Nanobody replacements against the Sm domain of chicken Enhancer of mRNA-decapping protein 3

The target is the Sm domain of Enhancer of mRNA-decapping protein 3 from Gallus gallus, and the binder is a nanobody of 126 residues.

Target sequence: MATDWLGSIVSINCGESLGVYQGRVSAVDQVSQTISLTRPFHNGVKCLVPEVTFRAGDITELKILEIP

Starting binder: QVQLVESGGGLVQPGGSLRLSCAASGFTSGDRSPFAMGWFRQAPGQGLEAVAAIIVALNLTYYADSVKGRFTISRDNSKNTLYLQMNSLRAEDTAVYYCAADTGGVFSFGTSYDYWGQGTLVTVSS

Co-folded model of the target and the binder:
């Protein structure tokens, strides 16, 4: 169920040009088909923004790293 | 023992529709539900192509560009059954269609799934 994964720490691979993000799942929007991460890291480096949002279509791989 | 059994394939004319089903069984009390499921296809003489996928826990859906707007992936959680509604079928959709599932918390639109069905043939021909 979607709420079972909220708060999980995940790794999202967006392909070679956009790279790999990690963060805590803060939102899933099933209508717009997006997933949002708080405290995101990009290629191992903390992002300056507090949240990033990914379209499902841009994700090539998603891994659960920790569940809440 | 997880098993995936596809059904609903057959012969259909161009412009027609089919609904594929994938019945998943063998998820025990230690398995909550698949993390991701998908439909793949292999046409004669071609490699395996991802058609549609769903991250079940997040209800996020993915489609190959060649099928967007024509195919719809969906899942009945109560029956643990994955569906592929195929509309506006074309000769190029002719293939063996496979259902696949992951239980390890990994999604990829590629072929990294843990479990695979035996396939169901869809033939689109006038």
């Amino acid at each position: 169920m979607a709420t079972d994964w909220l708060g999980s720490i995940v790794s999202i691979n967006c392909g070679e040009s956009l790279g790999v993000y990690q963060g805590r799942v803060s939102a899933v929007d099933q209508v717009s088909q997006t997933i949002s991460l708080t405290r995101p890291f990009h290629n191992g480096v903390k992002c300056l923004v507090p949240e990033v949002t990914f379209r499902a279509g841009d994700i090539t791989e998603l891994k659960i790293l920790e569940i809440p | 023992q997880v098993q995936l059994v596809e059904s609903g394939g057959g012969l259909v004319q161009p412009g027609g529709s089919l609904r594929l089903s994938c019945a998943a069984s063998g998820f025990t009390s230690g398995d909550r539900s698949p993390f991701a499921m998908g439909w793949f296809r292999q046409a004669p003489g071609q490699g395996l192509e991802a058609v549609a996928a769903i991250i079940v826990a997040l209800n996020l859906t993915y489609y190959a560009d060649s099928v967007k707007g024509r195919f719809t992936i969906s899942r009945d959680n109560s029956k643990n059954t994955l569906y592929l509604q195929m509309n506006s079928l074309r000769a190029e959709d002719t293939a063996v269609y496979y259902c696949a599932a992951d239980t390890g918390g990994v999604f990829s639109f590629g072929t990294s799934y843990d479990y695979w069905g035996q396939g169901t043939l869809v033939t689109v021909s006038s």

The site on the target includes Trp5 in the N-terminal loop, strand residues Val28 and Gln33 with loop residue Gln30 between them, helical Ala56, and the strand from Thr60 to Ile64. Numbering is sequential along each chain and follows no antibody scheme. Every structure and every effect on binding described here is computed rather than measured. Each candidate is made from the incumbent, the best design so far, and compared with it.

1. Would the binder bind better or worse after changing Gly105 to Ser in CDR3? Prediction: neither, it should be similar. Gly105 forms a backbone hydrogen bond with target Ile64. The serine candidate cannot be placed reliably on the target, so whether that bond survives is unclear. The starting design remains the incumbent.

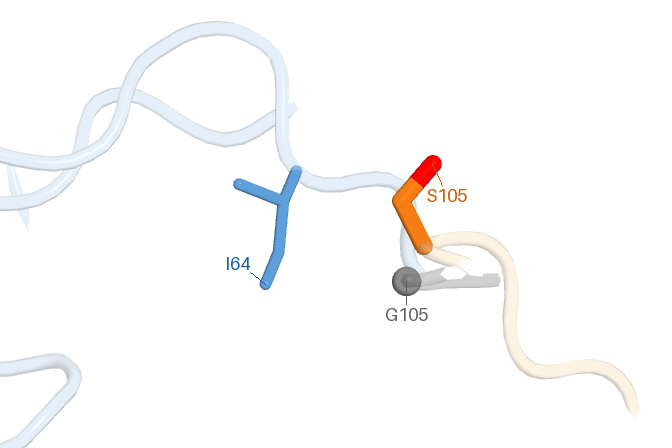
Binder Gly105 to Ser beside target Ile64, with the old side chain gray, the new one orange and target residues blue. These views use one predicted model apiece and draw its polar contacts as dashes; only those that persist from model to model count as bonds in the text.

2. If Thr61 to Leu in CDR2 were adopted, would it be worth keeping? Prediction: not especially; binding barely changes. Both residues hydrogen-bond to target Gln33 through the backbone. Leucine trades the threonine side chain's hydrogen bond for packing against the same glutamine, apparently an even exchange. Thr61 stays.

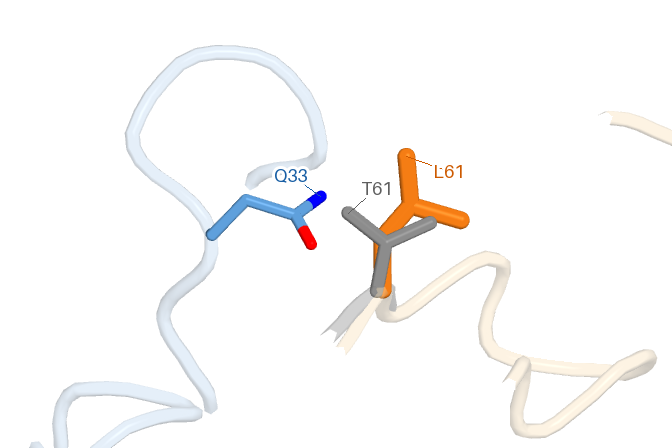
Binder Thr61 to Leu beside target Gln33.

3. Do Gly105 to Leu and Val106 to Thr, both in CDR3, make the binder bind better? Prediction: yes, binding goes up. Leu105 keeps the backbone bond to target Ile64 and adds nonpolar contact with it, while Thr106 touches target Glu61 as well as Lys63, which valine already reaches. Binder Phe35 and Phe107 lose their packing against target Leu62. The gain cannot be assigned to either replacement alone, and both enter the new incumbent.

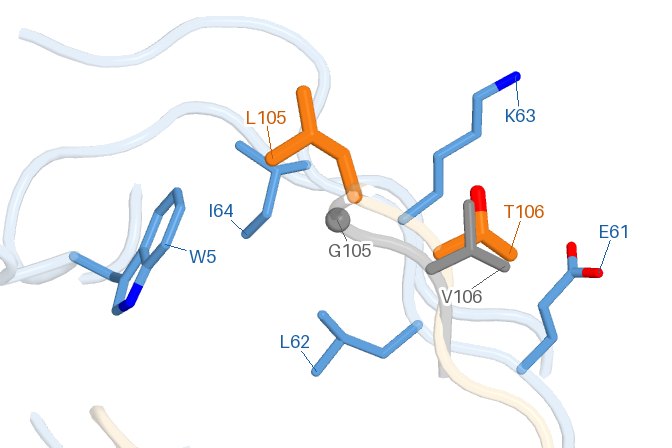
Binder Gly105 to Leu and Val106 to Thr, with target Trp5 and Glu61 through Ile64.

4. Would binding be better or worse after Leu60 to Val in CDR2? Prediction: far worse, apparently. In the incumbent, Leu60 nestles among target Val28, Gln33, Ile35 and Ala56. Valine may be too short to fill this largely nonpolar patch, though the candidate has no dependable pose to confirm that. Leu60 stays.

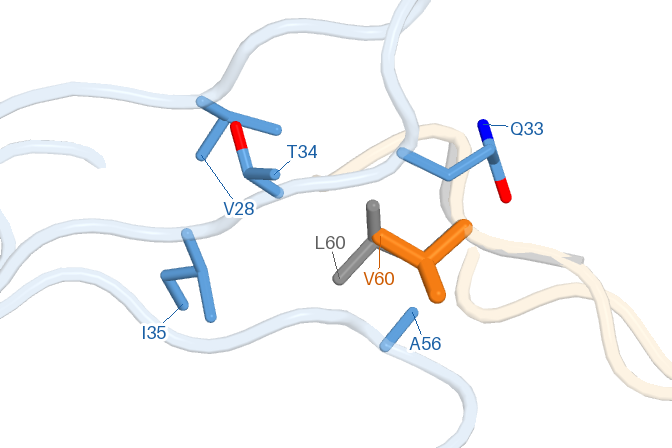
Binder Leu60 to Val, laid onto the incumbent's pose, with target Val28, Gln33, Ile35 and Ala56.

5. If Leu60 to Ile in CDR2 and Leu105 to Ile in CDR3 were adopted, would they be worth keeping? Prediction: no, binding declines sharply. The leucines rest on the target's Val28 patch and Ile64 respectively, and without them the binder's placement is uncertain. Isoleucine branches closer to the backbone and may fit less well, but this pair does not separate the two effects. Neither is kept.

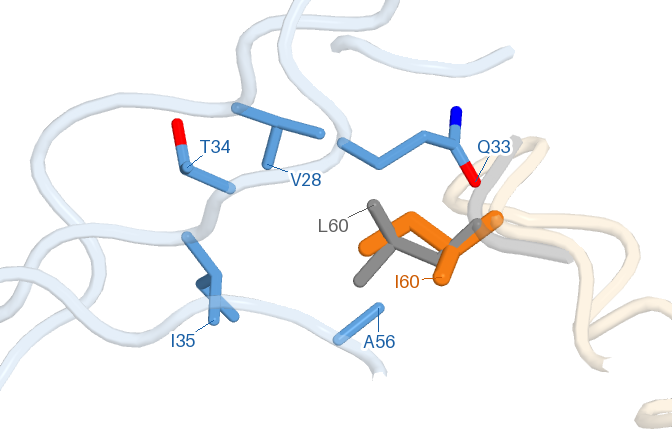
Binder Leu60 to Ile, with target Val28, Gln33, Ile35 and Ala56.

6. Does Ser108 to Asp in CDR3 make the binder bind better? Prediction: no, it binds far worse. Ser108 hydrogen-bonds to the backbone of target Thr60, whereas the candidate finds no convincing pose. Aspartate cannot donate a hydrogen bond as serine can, and nearby target Glu61 may repel its charge. The incumbent stands.

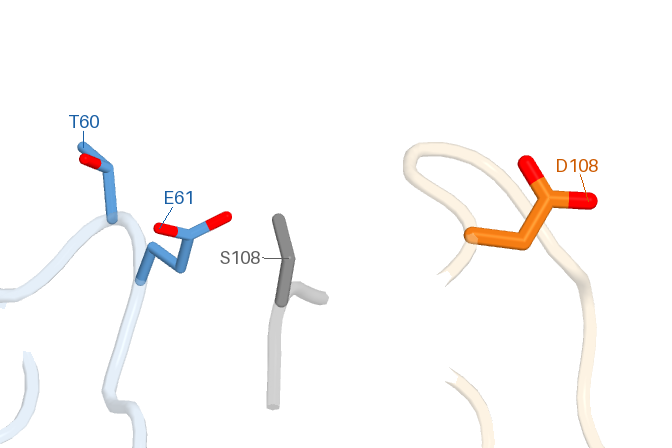
Binder Ser108 to Asp, overlaid on the incumbent's pose, with target Thr60 and Glu61.

7. Would the binder fare better or worse after Leu58 to Thr in CDR2? Prediction: much worse, it seems. Leu58 lies against target Trp5, Val28 and Leu62. A shorter, more polar side chain probably suits this hydrophobic surface poorly, although threonine's own contacts cannot be established. Leu58 is retained.

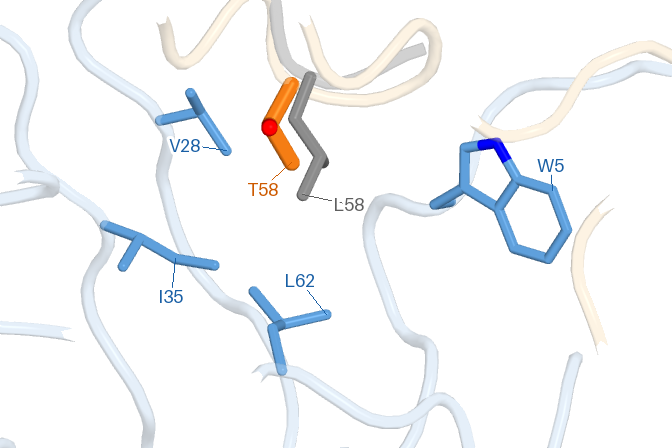
Binder Leu58 to Thr, laid onto the incumbent's pose, with target Trp5, Val28, Ile35 and Leu62.

8. Would Leu58 to Ile be worth keeping for binding purposes? Prediction: not especially; binding hardly moves. Isoleucine holds on to target Trp5 and Val28 and exchanges Leu62 for Ala2. Meanwhile binder Ile55 gains contact with target Trp5, and binder Leu60 loses target Val28. An equally large hydrophobic residue seems to be accommodated, but the incumbent is unchanged.

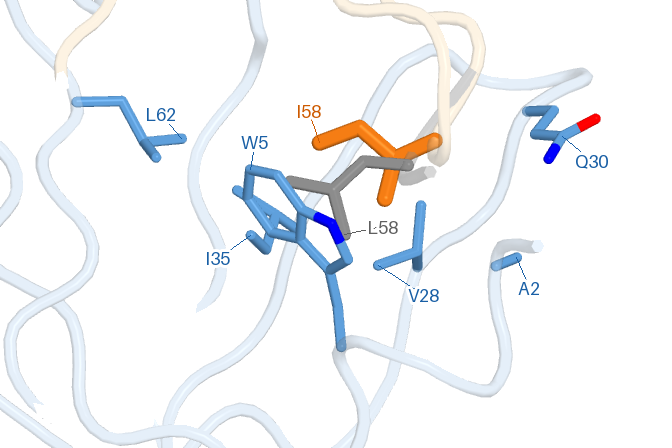
Binder Leu58 to Ile, with target Ala2, Trp5, Val28 and Leu62.

9. Does Ile55 to Arg in CDR2 improve binding? Prediction: no, the candidate binds far worse. Ile55 touches target Leu62, and with arginine no trustworthy arrangement emerges. A long, charged side chain is plausibly hard to house beside that nonpolar residue. Ile55 stays.

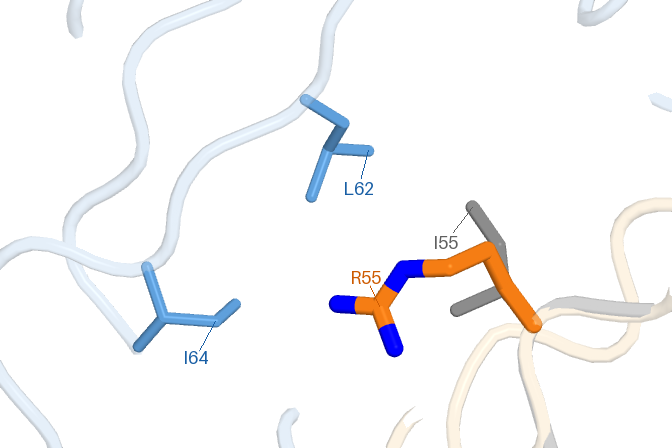
Binder Ile55 to Arg, overlaid on the incumbent's pose, with target Leu62 and Ile64.

10. Would the binder bind better or worse after Asn59 to Gly in CDR2? Prediction: better. Glycine gives up asparagine's hydrogen bond and packing with target Gln30 but preserves the backbone bond to target Gln33. The backbone of binder Leu58 now bonds to that Gln30, suggesting that glycine's flexibility lets the loop settle more comfortably. This candidate becomes the incumbent.

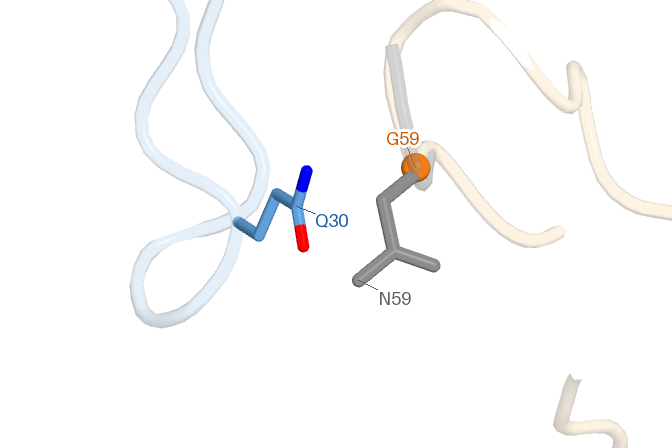
Binder Asn59 to Gly beside target Gln30.

11. If Leu58 to Val were adopted, would it be worth keeping? Prediction: no, binding declines with it. Valine retains contact with target Trp5 and Val28 and the backbone bond to Gln30, but no longer reaches Leu62. Binder Ile55 picks up target Trp5. Since isoleucine also loses target Leu62 without a penalty, valine's smaller bulk is the likelier cause. Leu58 remains.

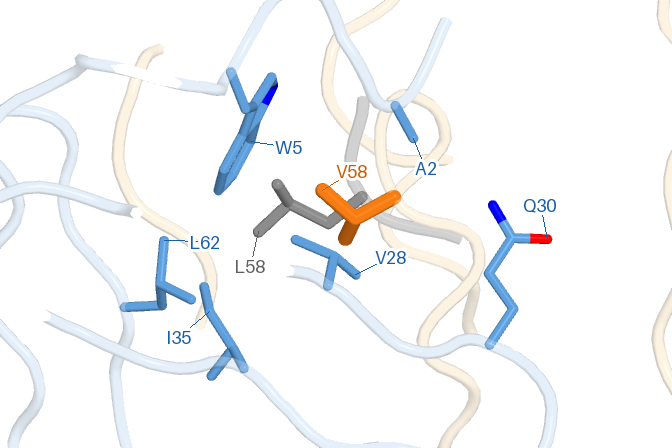
Binder Leu58 to Val, with target Trp5, Val28, Gln30 and Leu62.

12. Does Ala57 to Gly in CDR2 make the binder bind better? Prediction: yes, binding goes up. Ala57 has a backbone hydrogen bond with target Ala2 and leans on Trp5, whereas glycine only grazes the target from Met1 to Trp5. These diminished contacts do not explain the gain. Gly57 is carried forward in the new incumbent.

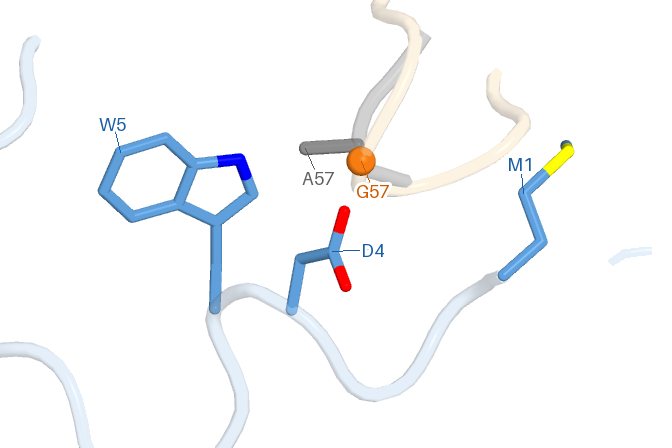
Binder Ala57 to Gly, with target Met1, Asp4 and Trp5.

13. Would binding be better or worse after Phe35 to Val in CDR1? Prediction: worse, apparently. The phenylalanine ring spans target Trp5 and Ile64, while valine merely brushes Ile64. Binder Leu105 also loses its contact with target Trp5, so the ring may support a shared hydrophobic cluster. Phe35 stays.

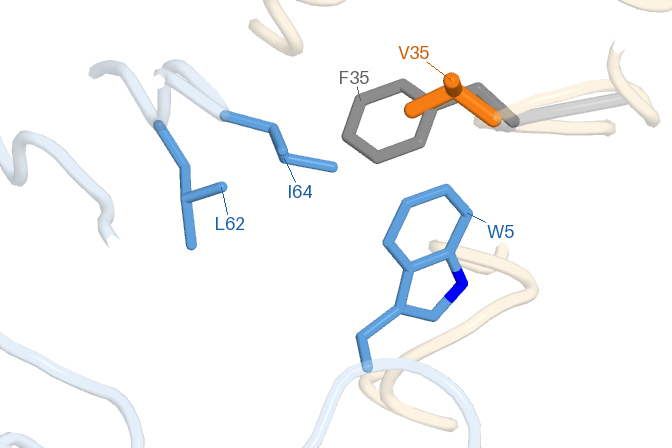
Binder Phe35 to Val, with target Trp5, Leu62 and Ile64.

14. Would Phe35 to Pro be worth adopting? Prediction: no, binding declines steeply. Proline meets target Trp5 but not Ile64, and that tryptophan gains binder Ile55 as a partner while losing binder Leu105. Proline's constraint on the backbone may add to the cost of removing the aromatic ring. The incumbent stands.

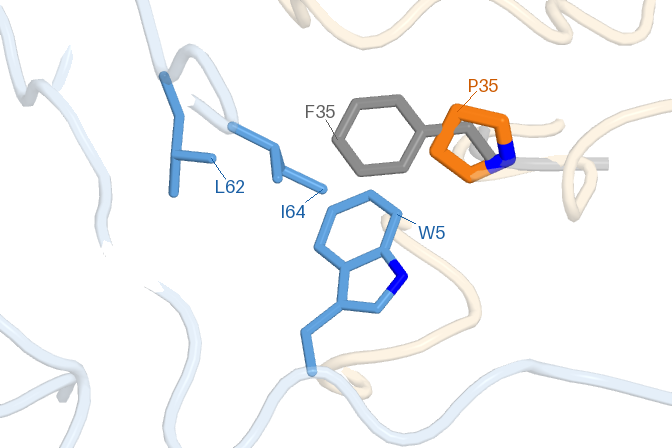
Binder Phe35 to Pro, with target Trp5, Leu62 and Ile64.

15. Do Leu58 to Val in CDR2 and Leu105 to Asp in CDR3 improve binding? Prediction: no, the candidate binds far worse. In the incumbent, Leu58 contacts target Trp5 and Leu62, and Leu105 contacts target Trp5 and Ile64. The candidate's pose is unresolved. Valine alone is unfavorable in an earlier incumbent, and a charge on this nonpolar surface probably adds to the harm. Neither is kept.

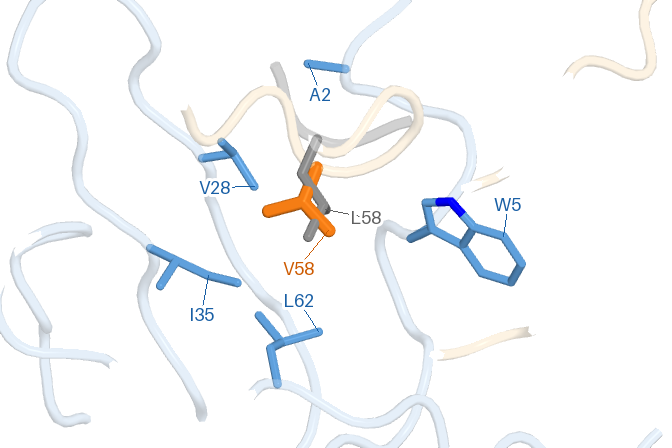
Binder Leu58 to Val, laid onto the incumbent's pose, with target Trp5, Val28 and Leu62.

16. Would the binder bind better or worse after Val56 to Arg in CDR2? Prediction: far worse, it appears. Val56 has no consistent target contact. Arginine forms a salt bridge with target Asp4, and binder Ser108 gains contact with target Glu61. The added contacts leave the loss unexplained, a reminder that a new salt bridge need not help. Val56 stays.

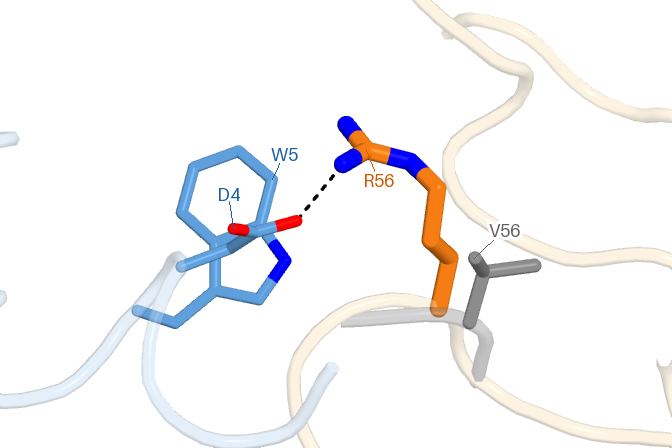
Binder Val56 to Arg, with target Asp4 and Trp5.

17. If Leu105 to Ile were adopted alone, would it be worth keeping? Prediction: no, binding declines with it. Isoleucine preserves the backbone bond with target Ile64 but loses leucine's side-chain contacts with Trp5 and Ile64. The residues are the same size, so shape probably makes the difference. Leu105 remains.

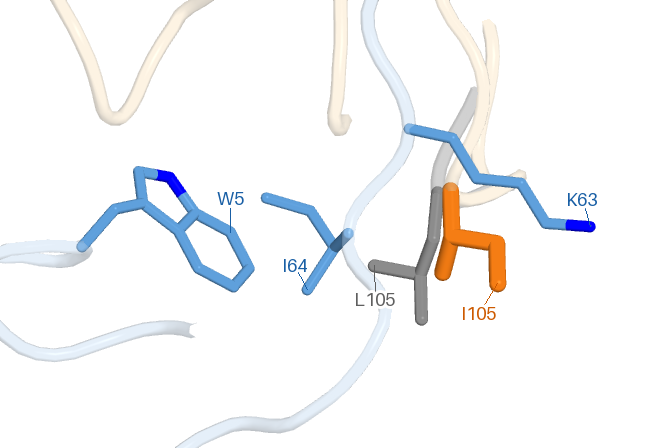
Binder Leu105 to Ile, with target Trp5, Lys63 and Ile64.

The best design overall is candidate 12, which carries Ala57 to Gly, Asn59 to Gly, Gly105 to Leu and Val106 to Thr. It is predicted to bind far better than the starting design, and its interface is modelled with moderate confidence.

Final binder: QVQLVESGGGLVQPGGSLRLSCAASGFTSGDRSPFAMGWFRQAPGQGLEAVAAIIVGLGLTYYADSVKGRFTISRDNSKNTLYLQMNSLRAEDTAVYYCAADTGLTFSFGTSYDYWGQGTLVTVSS

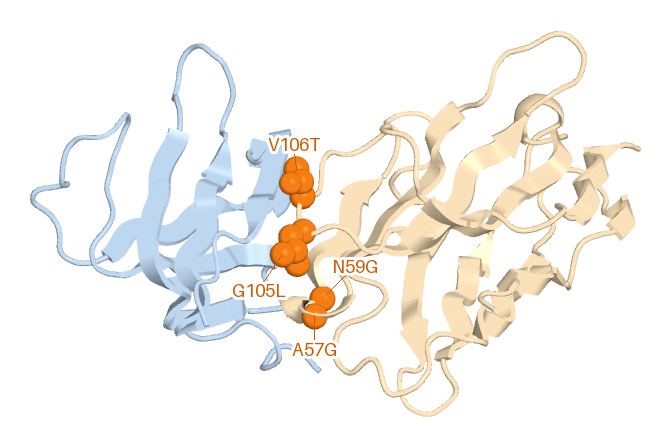
The whole final complex, with the target pale blue, the binder pale orange and the side chains that differ from the start as orange spheres.

The predictions favor a binder that covers this target's nonpolar surface with large, well-fitted hydrophobic side chains. Binder Phe35 and Leu105 share target Trp5 and Ile64, with binder Arg32 also lying against the tryptophan. Binder Leu58 meets target Trp5 and Leu62, and isoleucine is tolerated in its place. Binder Leu60 occupies the patch formed by target Val28, Gln33, Ile35 and Ala56.

Around these, the favored design keeps hydrogen bonds from binder Gly59 and Thr61 to target Gln33, and from binder Tyr62 to the backbone of target Ala56. In CDR3, Leu105, Phe107 and Ser108 bond to the target backbone at Ile64, Leu62 and Thr60 respectively. Glycine is preferred to the starting residues at binder positions 57 and 59, while Thr106, against target Glu61 and Lys63, is supported only in company with Leu105.

The predictions disfavor shortening the binder's side chains at 35, 58 or 60, isoleucine in place of leucine at 105, arginine at 55 or 56, and aspartate at 108.